# Antibody Fv designs against a DUF4258 domain-containing protein

Target, a DUF4258 domain-containing protein from Candidatus Woesearchaeota: MMNIRIIKITPATVLKVFDKHNVLQEEIEQALRNGRPRIRTAGAEQYVAIGKAKDRHLTIFFRYDASTKEAEITTAYPSSEKQIKAYKKR

Starting Fv, with each chain numbered sequentially: VH: EVQLVESGGGLVKPGGSLKLSCTASGFEDDNRGMSWVRQTPEKRLEWVAFISGNGGNKYYPDTVKGRFTISRDNAENTLYLQMSSLKSEDTAIYYCARSGDFSMEYWGLGTTLTVSS VL: DIQMTQSPSSLSASLGGRVTITCKASQDIDEVLAWYQHKPGKGPRLLIHYAFILAPGIPSRFSGSGSGRDYSFSISNLEPEDVATYYCLQDRRGISFGAGTKLELK

All structures and outcomes below are computed predictions, unverified by experiment.

## Design 1

The sequence containing aspartate in place of heavy Asn31 and Ser52, and alanine in place of heavy Ser103, is predicted to bind much more loosely. The original residues only graze target Arg63, Glu45 and Gln46, respectively. The mutant cannot be placed reliably, although repulsion between heavy Asp52 and target Glu45 is conceivable.

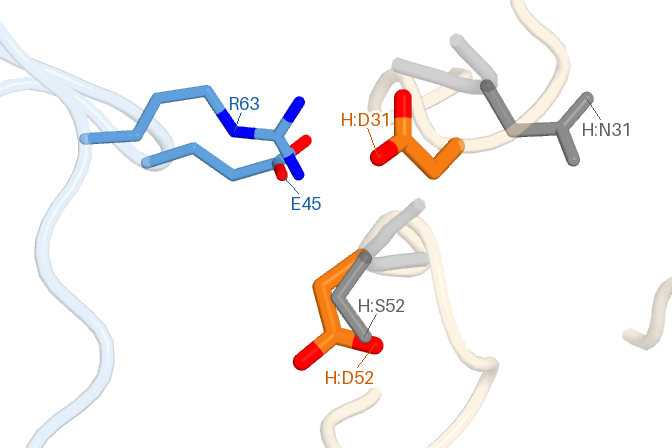
Aspartate in place of heavy Asn31 and Ser52, near target Glu45 and Arg63, with old side chains gray, new ones orange and target residues blue. Throughout, dashed lines are the polar contacts of just the one model drawn; a bond that most other predictions lack is treated as absent in the text.

## Design 2

With tryptophan in place of heavy Ser52, histidine in place of heavy Ser103 and glutamine in place of light His49, predicted affinity is much lower. Again, no dependable pose emerges. Large rings may crowd the sites where the serines brush target Glu45 and Gln46, and glutamine may not reproduce the packing of light His49 on target Phe61.

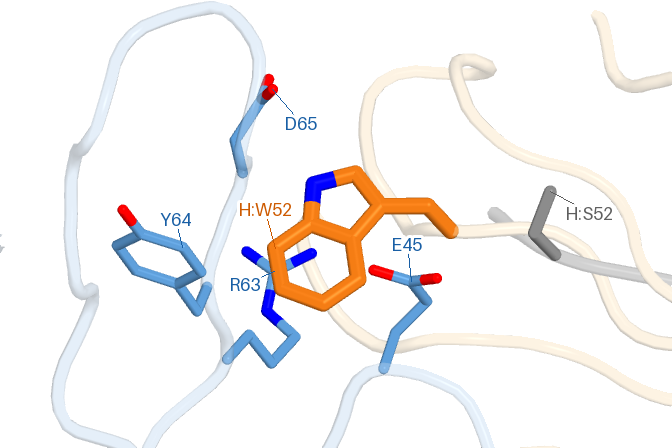
Tryptophan in place of heavy Ser52, with target Glu45, Arg63, Tyr64 and Asp65.

## Design 3

Asparagine in place of heavy Asp101 and glutamine in place of light Asp30 likely make a much looser binder than the running best, still the starting design. The aspartates form salt bridges with target Lys16 and Arg40, respectively. Neutral amides cannot do so, which may explain why the mutant's pose is uncertain.

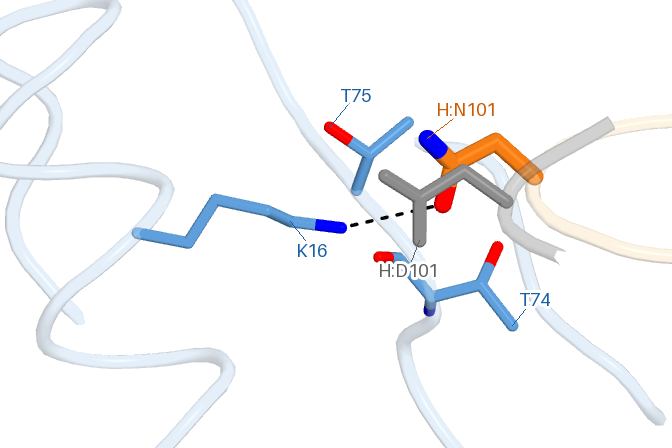
Asparagine in place of heavy Asp101, with target Lys16, Thr74 and Thr75.

## Design 4

The sequence containing glutamate in place of light Asp30 and tyrosine in place of light Ile95 is predicted to bind much more tightly, and becomes the running best. The longer glutamate keeps the salt bridge to target Arg40 and also packs against Arg40 and Arg90. Where isoleucine made no lasting contact, tyrosine covers target Gly43 and Ala44 and hydrogen-bonds to the Ala44 backbone, plausibly because such small residues leave room for a ring. Light Asp28 also gains a salt bridge to target Arg90. Either mutation, or both, could account for the gain.

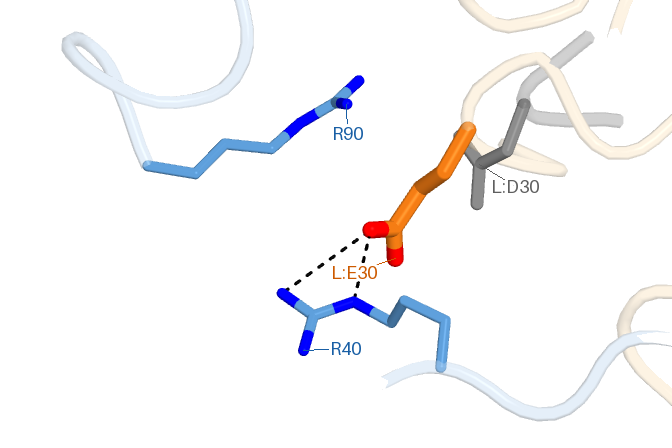
Glutamate in place of light Asp30, with target Arg40 and Arg90.

## Design 5

With aspartate in place of heavy Ser99, proline in place of heavy Ser103 and leucine in place of light Asp91, predicted affinity is higher, and all three are carried forward. Both serines give up hydrogen bonds to target Gln46, which proline now packs against and aspartate only skims. Leucine preserves the backbone hydrogen bond to target Gly43 and extends packing from Ala42 to Gly43, so a nonpolar side chain may suit this uncharged stretch. Light Glu31 and Tyr50 also engage target Arg38.

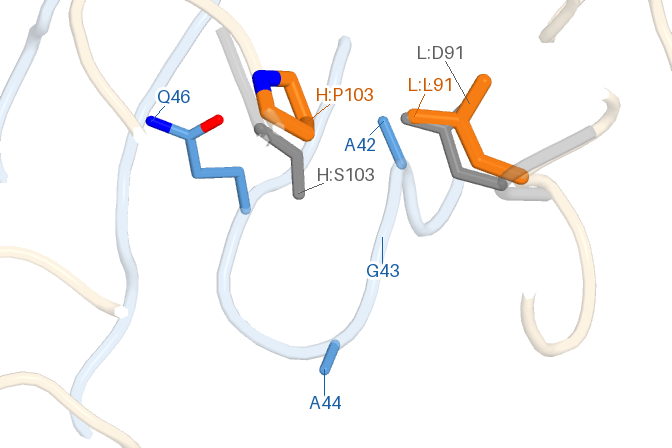
Leucine in place of light Asp91 and proline in place of heavy Ser103, with target Ala42, Gly43, Ala44 and Gln46.

## Design 6

Phenylalanine in place of heavy Asp29, asparagine in place of heavy Gly56 and phenylalanine in place of light Ile53 likely make a much looser binder than the running best. Neither heavy position touches the target steadily, before or after. Light Phe53 keeps isoleucine's contacts with target Phe61 and Tyr77 but loses Gln83. Heavy-chain contacts with target Ala44 and Glu45 also lapse while others form, suggesting a shifted fit.

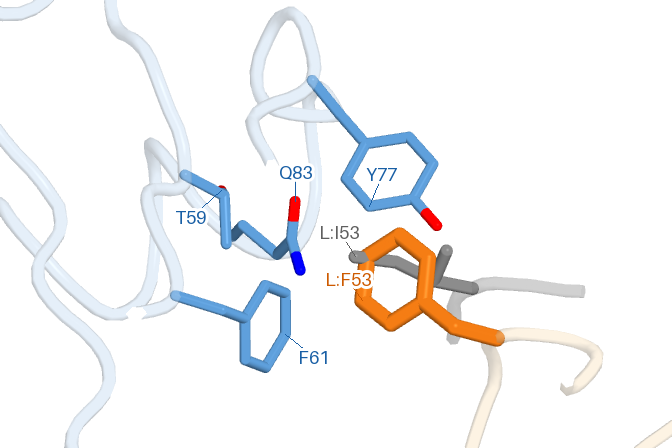
Phenylalanine in place of light Ile53, with target Thr59, Phe61, Tyr77 and Gln83.

## Design 7

The sequence containing aspartate in place of light Phe52 and lysine in place of light Arg92 is predicted to bind much more loosely. The small aspartate abandons the ring's packing on target Lys82 and Gln83. Lysine retains the backbone hydrogen bond to target Thr41, but loses arginine's side-chain bond there and its packing on target Arg40. Arginine's flat guanidinium group thus seems to offer more than charge.

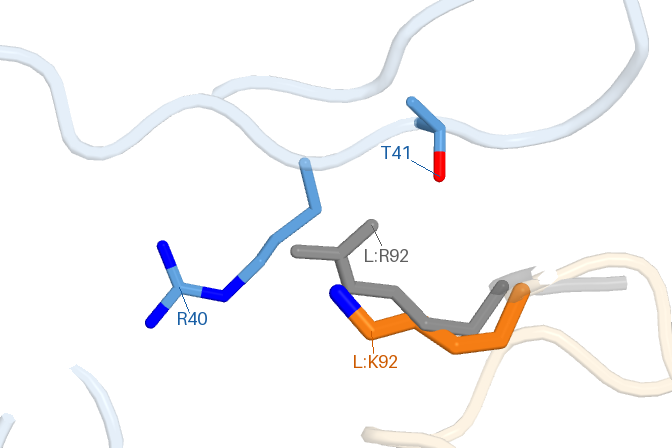
Lysine in place of light Arg92, with target Arg40 and Thr41.

## Design 8

With tyrosine in place of heavy Phe102, tryptophan in place of light Tyr50 and valine in place of light Ile53, predicted affinity is lower. Heavy Tyr102 keeps the packing on target Phe61, Thr75 and Tyr77. Tryptophan reaches target Ala49 but loses Phe61 and the hydrogen bond to Arg38, while the shorter valine retains only target Tyr77. Poorer light-chain coverage of target Phe61 may contribute.

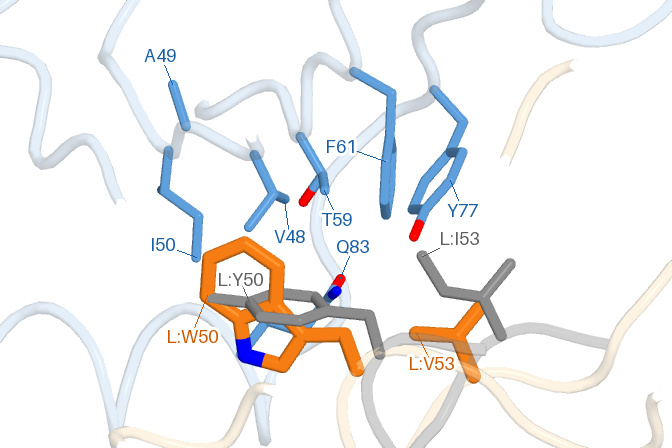
Tryptophan in place of light Tyr50 and valine in place of light Ile53, with target residues including Val48, Ala49, Phe61 and Tyr77.

## Design 9

Tyrosine in place of heavy Arg32, asparagine in place of heavy Gly56 and phenylalanine in place of light Ile53 likely make a looser binder than the running best. Tyrosine packs on target Arg63 as arginine did, without the like charge, and position 56 stays out of contact. Light Phe53 holds target Tyr77 but loses Phe61 and Gln83, again suggesting that isoleucine fits better.

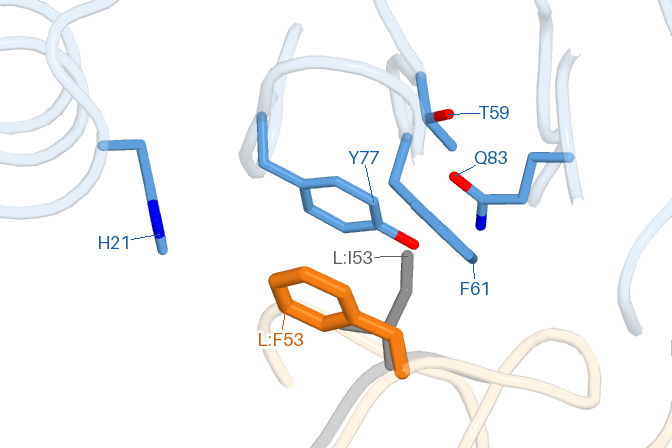
Phenylalanine in place of light Ile53, with target residues including Phe61, Tyr77 and Gln83.

## Design 10

The sequence containing threonine in place of heavy Glu28 and tyrosine in place of heavy Arg32 is predicted to bind much more loosely. Position 28 makes no persistent contact either way, and tyrosine still rests on target Arg63, so local contacts do not explain the drop. Farther away, light Glu31 and Tyr50 release target Arg38, and heavy Phe102 leaves target Tyr77.

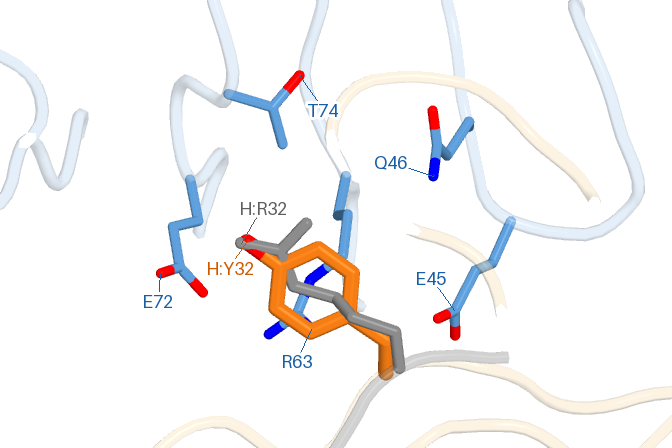
Tyrosine in place of heavy Arg32, with target residues including Glu45, Arg63 and Glu72.

## Design 11

With phenylalanine in place of both heavy Asp101 and light Tyr50, predicted affinity is much lower. Heavy Phe101 packs against target Lys16, but the salt bridge is gone. Light Phe50 keeps its packing and adds target Gln83, yet lacks the hydroxyl that bonded to target Arg38. Nonpolar contact appears a poor substitute for polar partners at these basic residues.

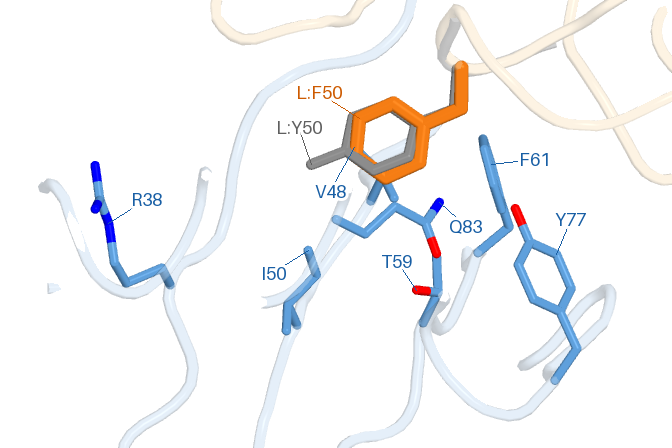
Phenylalanine in place of light Tyr50, with target residues including Arg38, Val48, Phe61 and Gln83.

## Design 12

Glutamine in place of heavy Arg32 and threonine in place of both light Ile53 and light Arg92 likely make a much looser binder than the running best. Glutamine loses touch with target Arg63. Light Thr53 hydrogen-bonds to target Tyr77 and Gln83 but no longer packs on Phe61 or Gln83, and light Thr92 keeps only the backbone bond to target Thr41. The lost packing may outweigh both the new bonds and the relief of like charges.

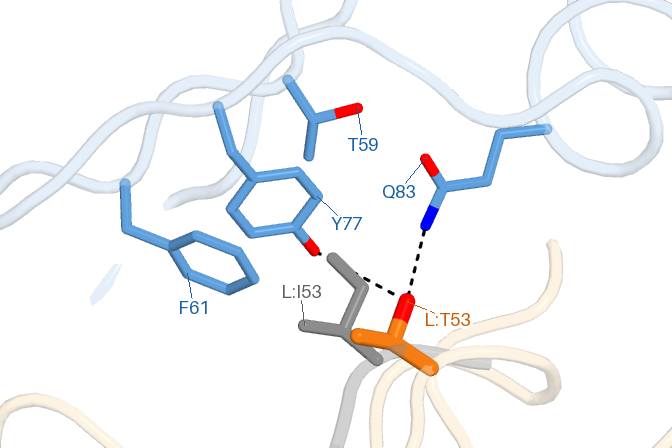
Threonine in place of light Ile53, with target Thr59, Phe61, Tyr77 and Gln83.

## Design 13

The sequence containing aspartate in place of light Glu30, serine in place of light Val32 and aspartate in place of light Phe52 is predicted to bind much more loosely. Light Asp30 keeps the salt bridge to target Arg40 without glutamate's packing on Arg40 and Arg90. Serine only grazes target Ala42, where valine packed, and light Asp52 again loses target Lys82 and Gln83. Each smaller side chain sheds contact, plausibly adding to the loss.

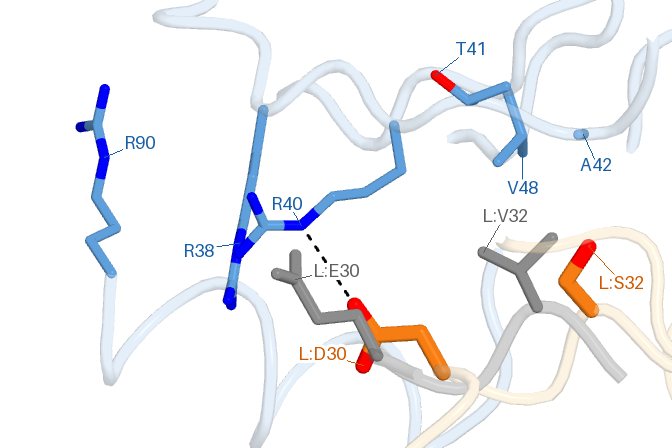
Aspartate in place of light Glu30 and serine in place of light Val32, with target residues including Arg40, Ala42 and Arg90.

## Design 14

With tyrosine in place of heavy Arg32 and serine in place of light Val32, predicted affinity is much lower. Tyrosine again preserves packing on target Arg63. Serine trades valine's packing on target Ala42 for a hydrogen bond to the Thr41 backbone, possibly a poor exchange, though neither mutation is tested alone.

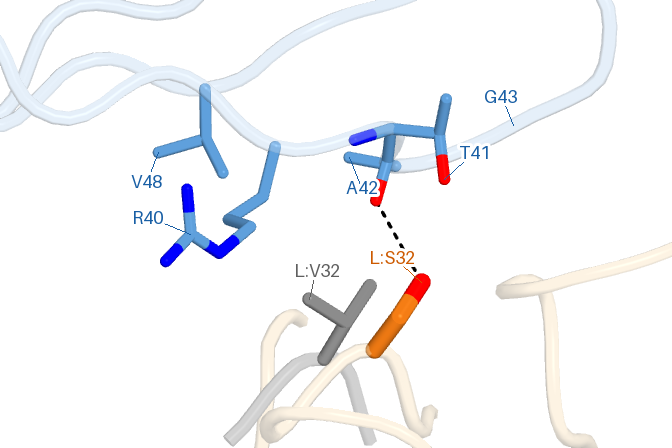
Serine in place of light Val32, with target residues including Thr41, Ala42 and Gly43.

## Design 15

Threonine in place of heavy Pro103 and tryptophan in place of light Tyr95 likely make a looser binder than the running best. Threonine exchanges packing on target Gln46 for hydrogen bonds to Gln46 and the Ala42 backbone, and touches Gly43. Tryptophan still covers target Gly43 and Ala44 but lacks tyrosine's bond to the Ala44 backbone. Light Leu91 also loses target Gly43, so the new bonds may come at the expense of existing contacts.

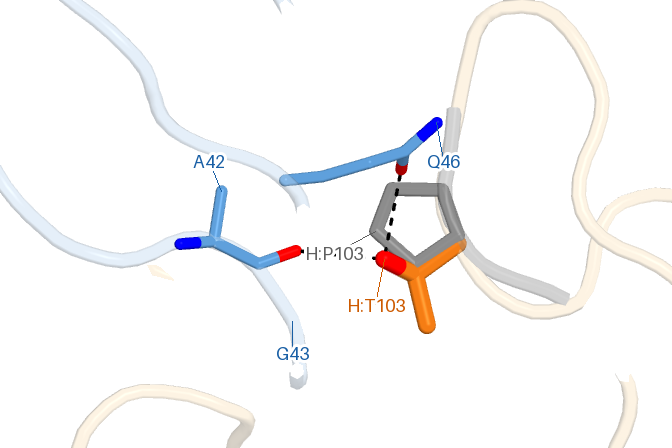
Threonine in place of heavy Pro103, with target Ala42, Gly43 and Gln46.

## Design 16

The sequence containing threonine in place of heavy Asn31, asparagine in place of heavy Asp99 and glutamate in place of light Tyr95 is predicted to bind much more loosely. The heavy positions turn glancing contacts into a backbone hydrogen bond to target Arg63 and packing on target Gln46, respectively. Glutamate, however, scarcely reaches target Ala44, and the loss of tyrosine's packing and hydrogen bond is a plausible cause.

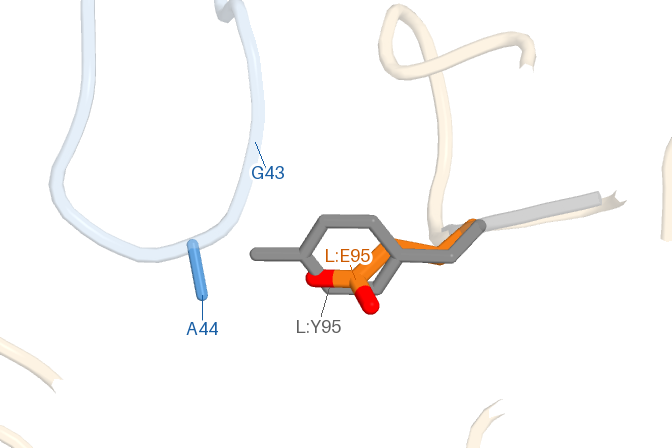
Glutamate in place of light Tyr95, with target Gly43 and Ala44.

## The best design and what the target favors

Design 5 is the best overall, with a confidently modelled interface and much tighter predicted binding than the start. It carries heavy Asp99 and Pro103 and light Glu30, Leu91 and Tyr95.

Final sequence: VH: EVQLVESGGGLVKPGGSLKLSCTASGFEDDNRGMSWVRQTPEKRLEWVAFISGNGGNKYYPDTVKGRFTISRDNAENTLYLQMSSLKSEDTAIYYCARDGDFPMEYWGLGTTLTVSS VL: DIQMTQSPSSLSASLGGRVTITCKASQDIEEVLAWYQHKPGKGPRLLIHYAFILAPGIPSRFSGSGSGRDYSFSISNLEPEDVATYYCLQLRRGYSFGAGTKLELK

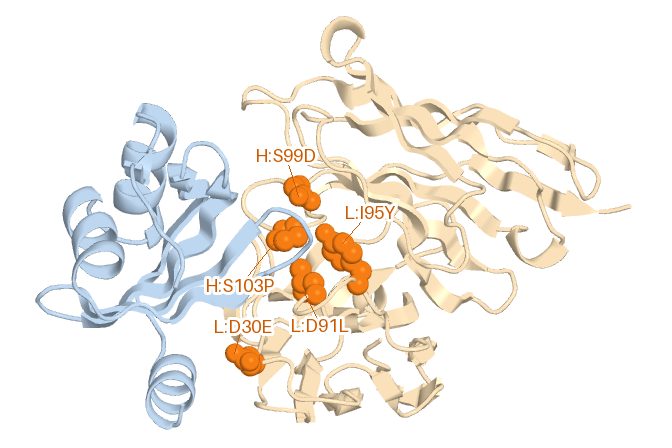
The final complex, with the target pale blue, the binder pale orange and side chains that differ from the start as orange spheres.

Because mutations come in groups, preferences at single positions are inferences. The predictions favor acidic partners for the target's basic residues: heavy Asp101 for Lys16, and light Asp28, Glu30 and Glu31 for Arg38, Arg40 and Arg90. Along target residues 41 to 46, they favor nonpolar packing from light Val32 and Leu91 and heavy Phe50 and Pro103, with light Arg92 and Tyr95 supplying both packing and hydrogen bonds.

The strand surface around target Val48, Phe61 and Tyr77 appears to suit heavy Phe102, light Ile53 and light Tyr50, whose hydroxyl also reaches target Arg38. Light Phe52 covers the helix at target Lys82 and Gln83.

The predictions disfavor designs that neutralize the salt-bridging acids, put small polar residues at light 32, 52 or 53, or enlarge light Tyr50, Ile53 or Tyr95. They also favor keeping heavy Arg32 and light Arg92: although both lie beside target arginines, every design that replaces either is predicted to bind more loosely.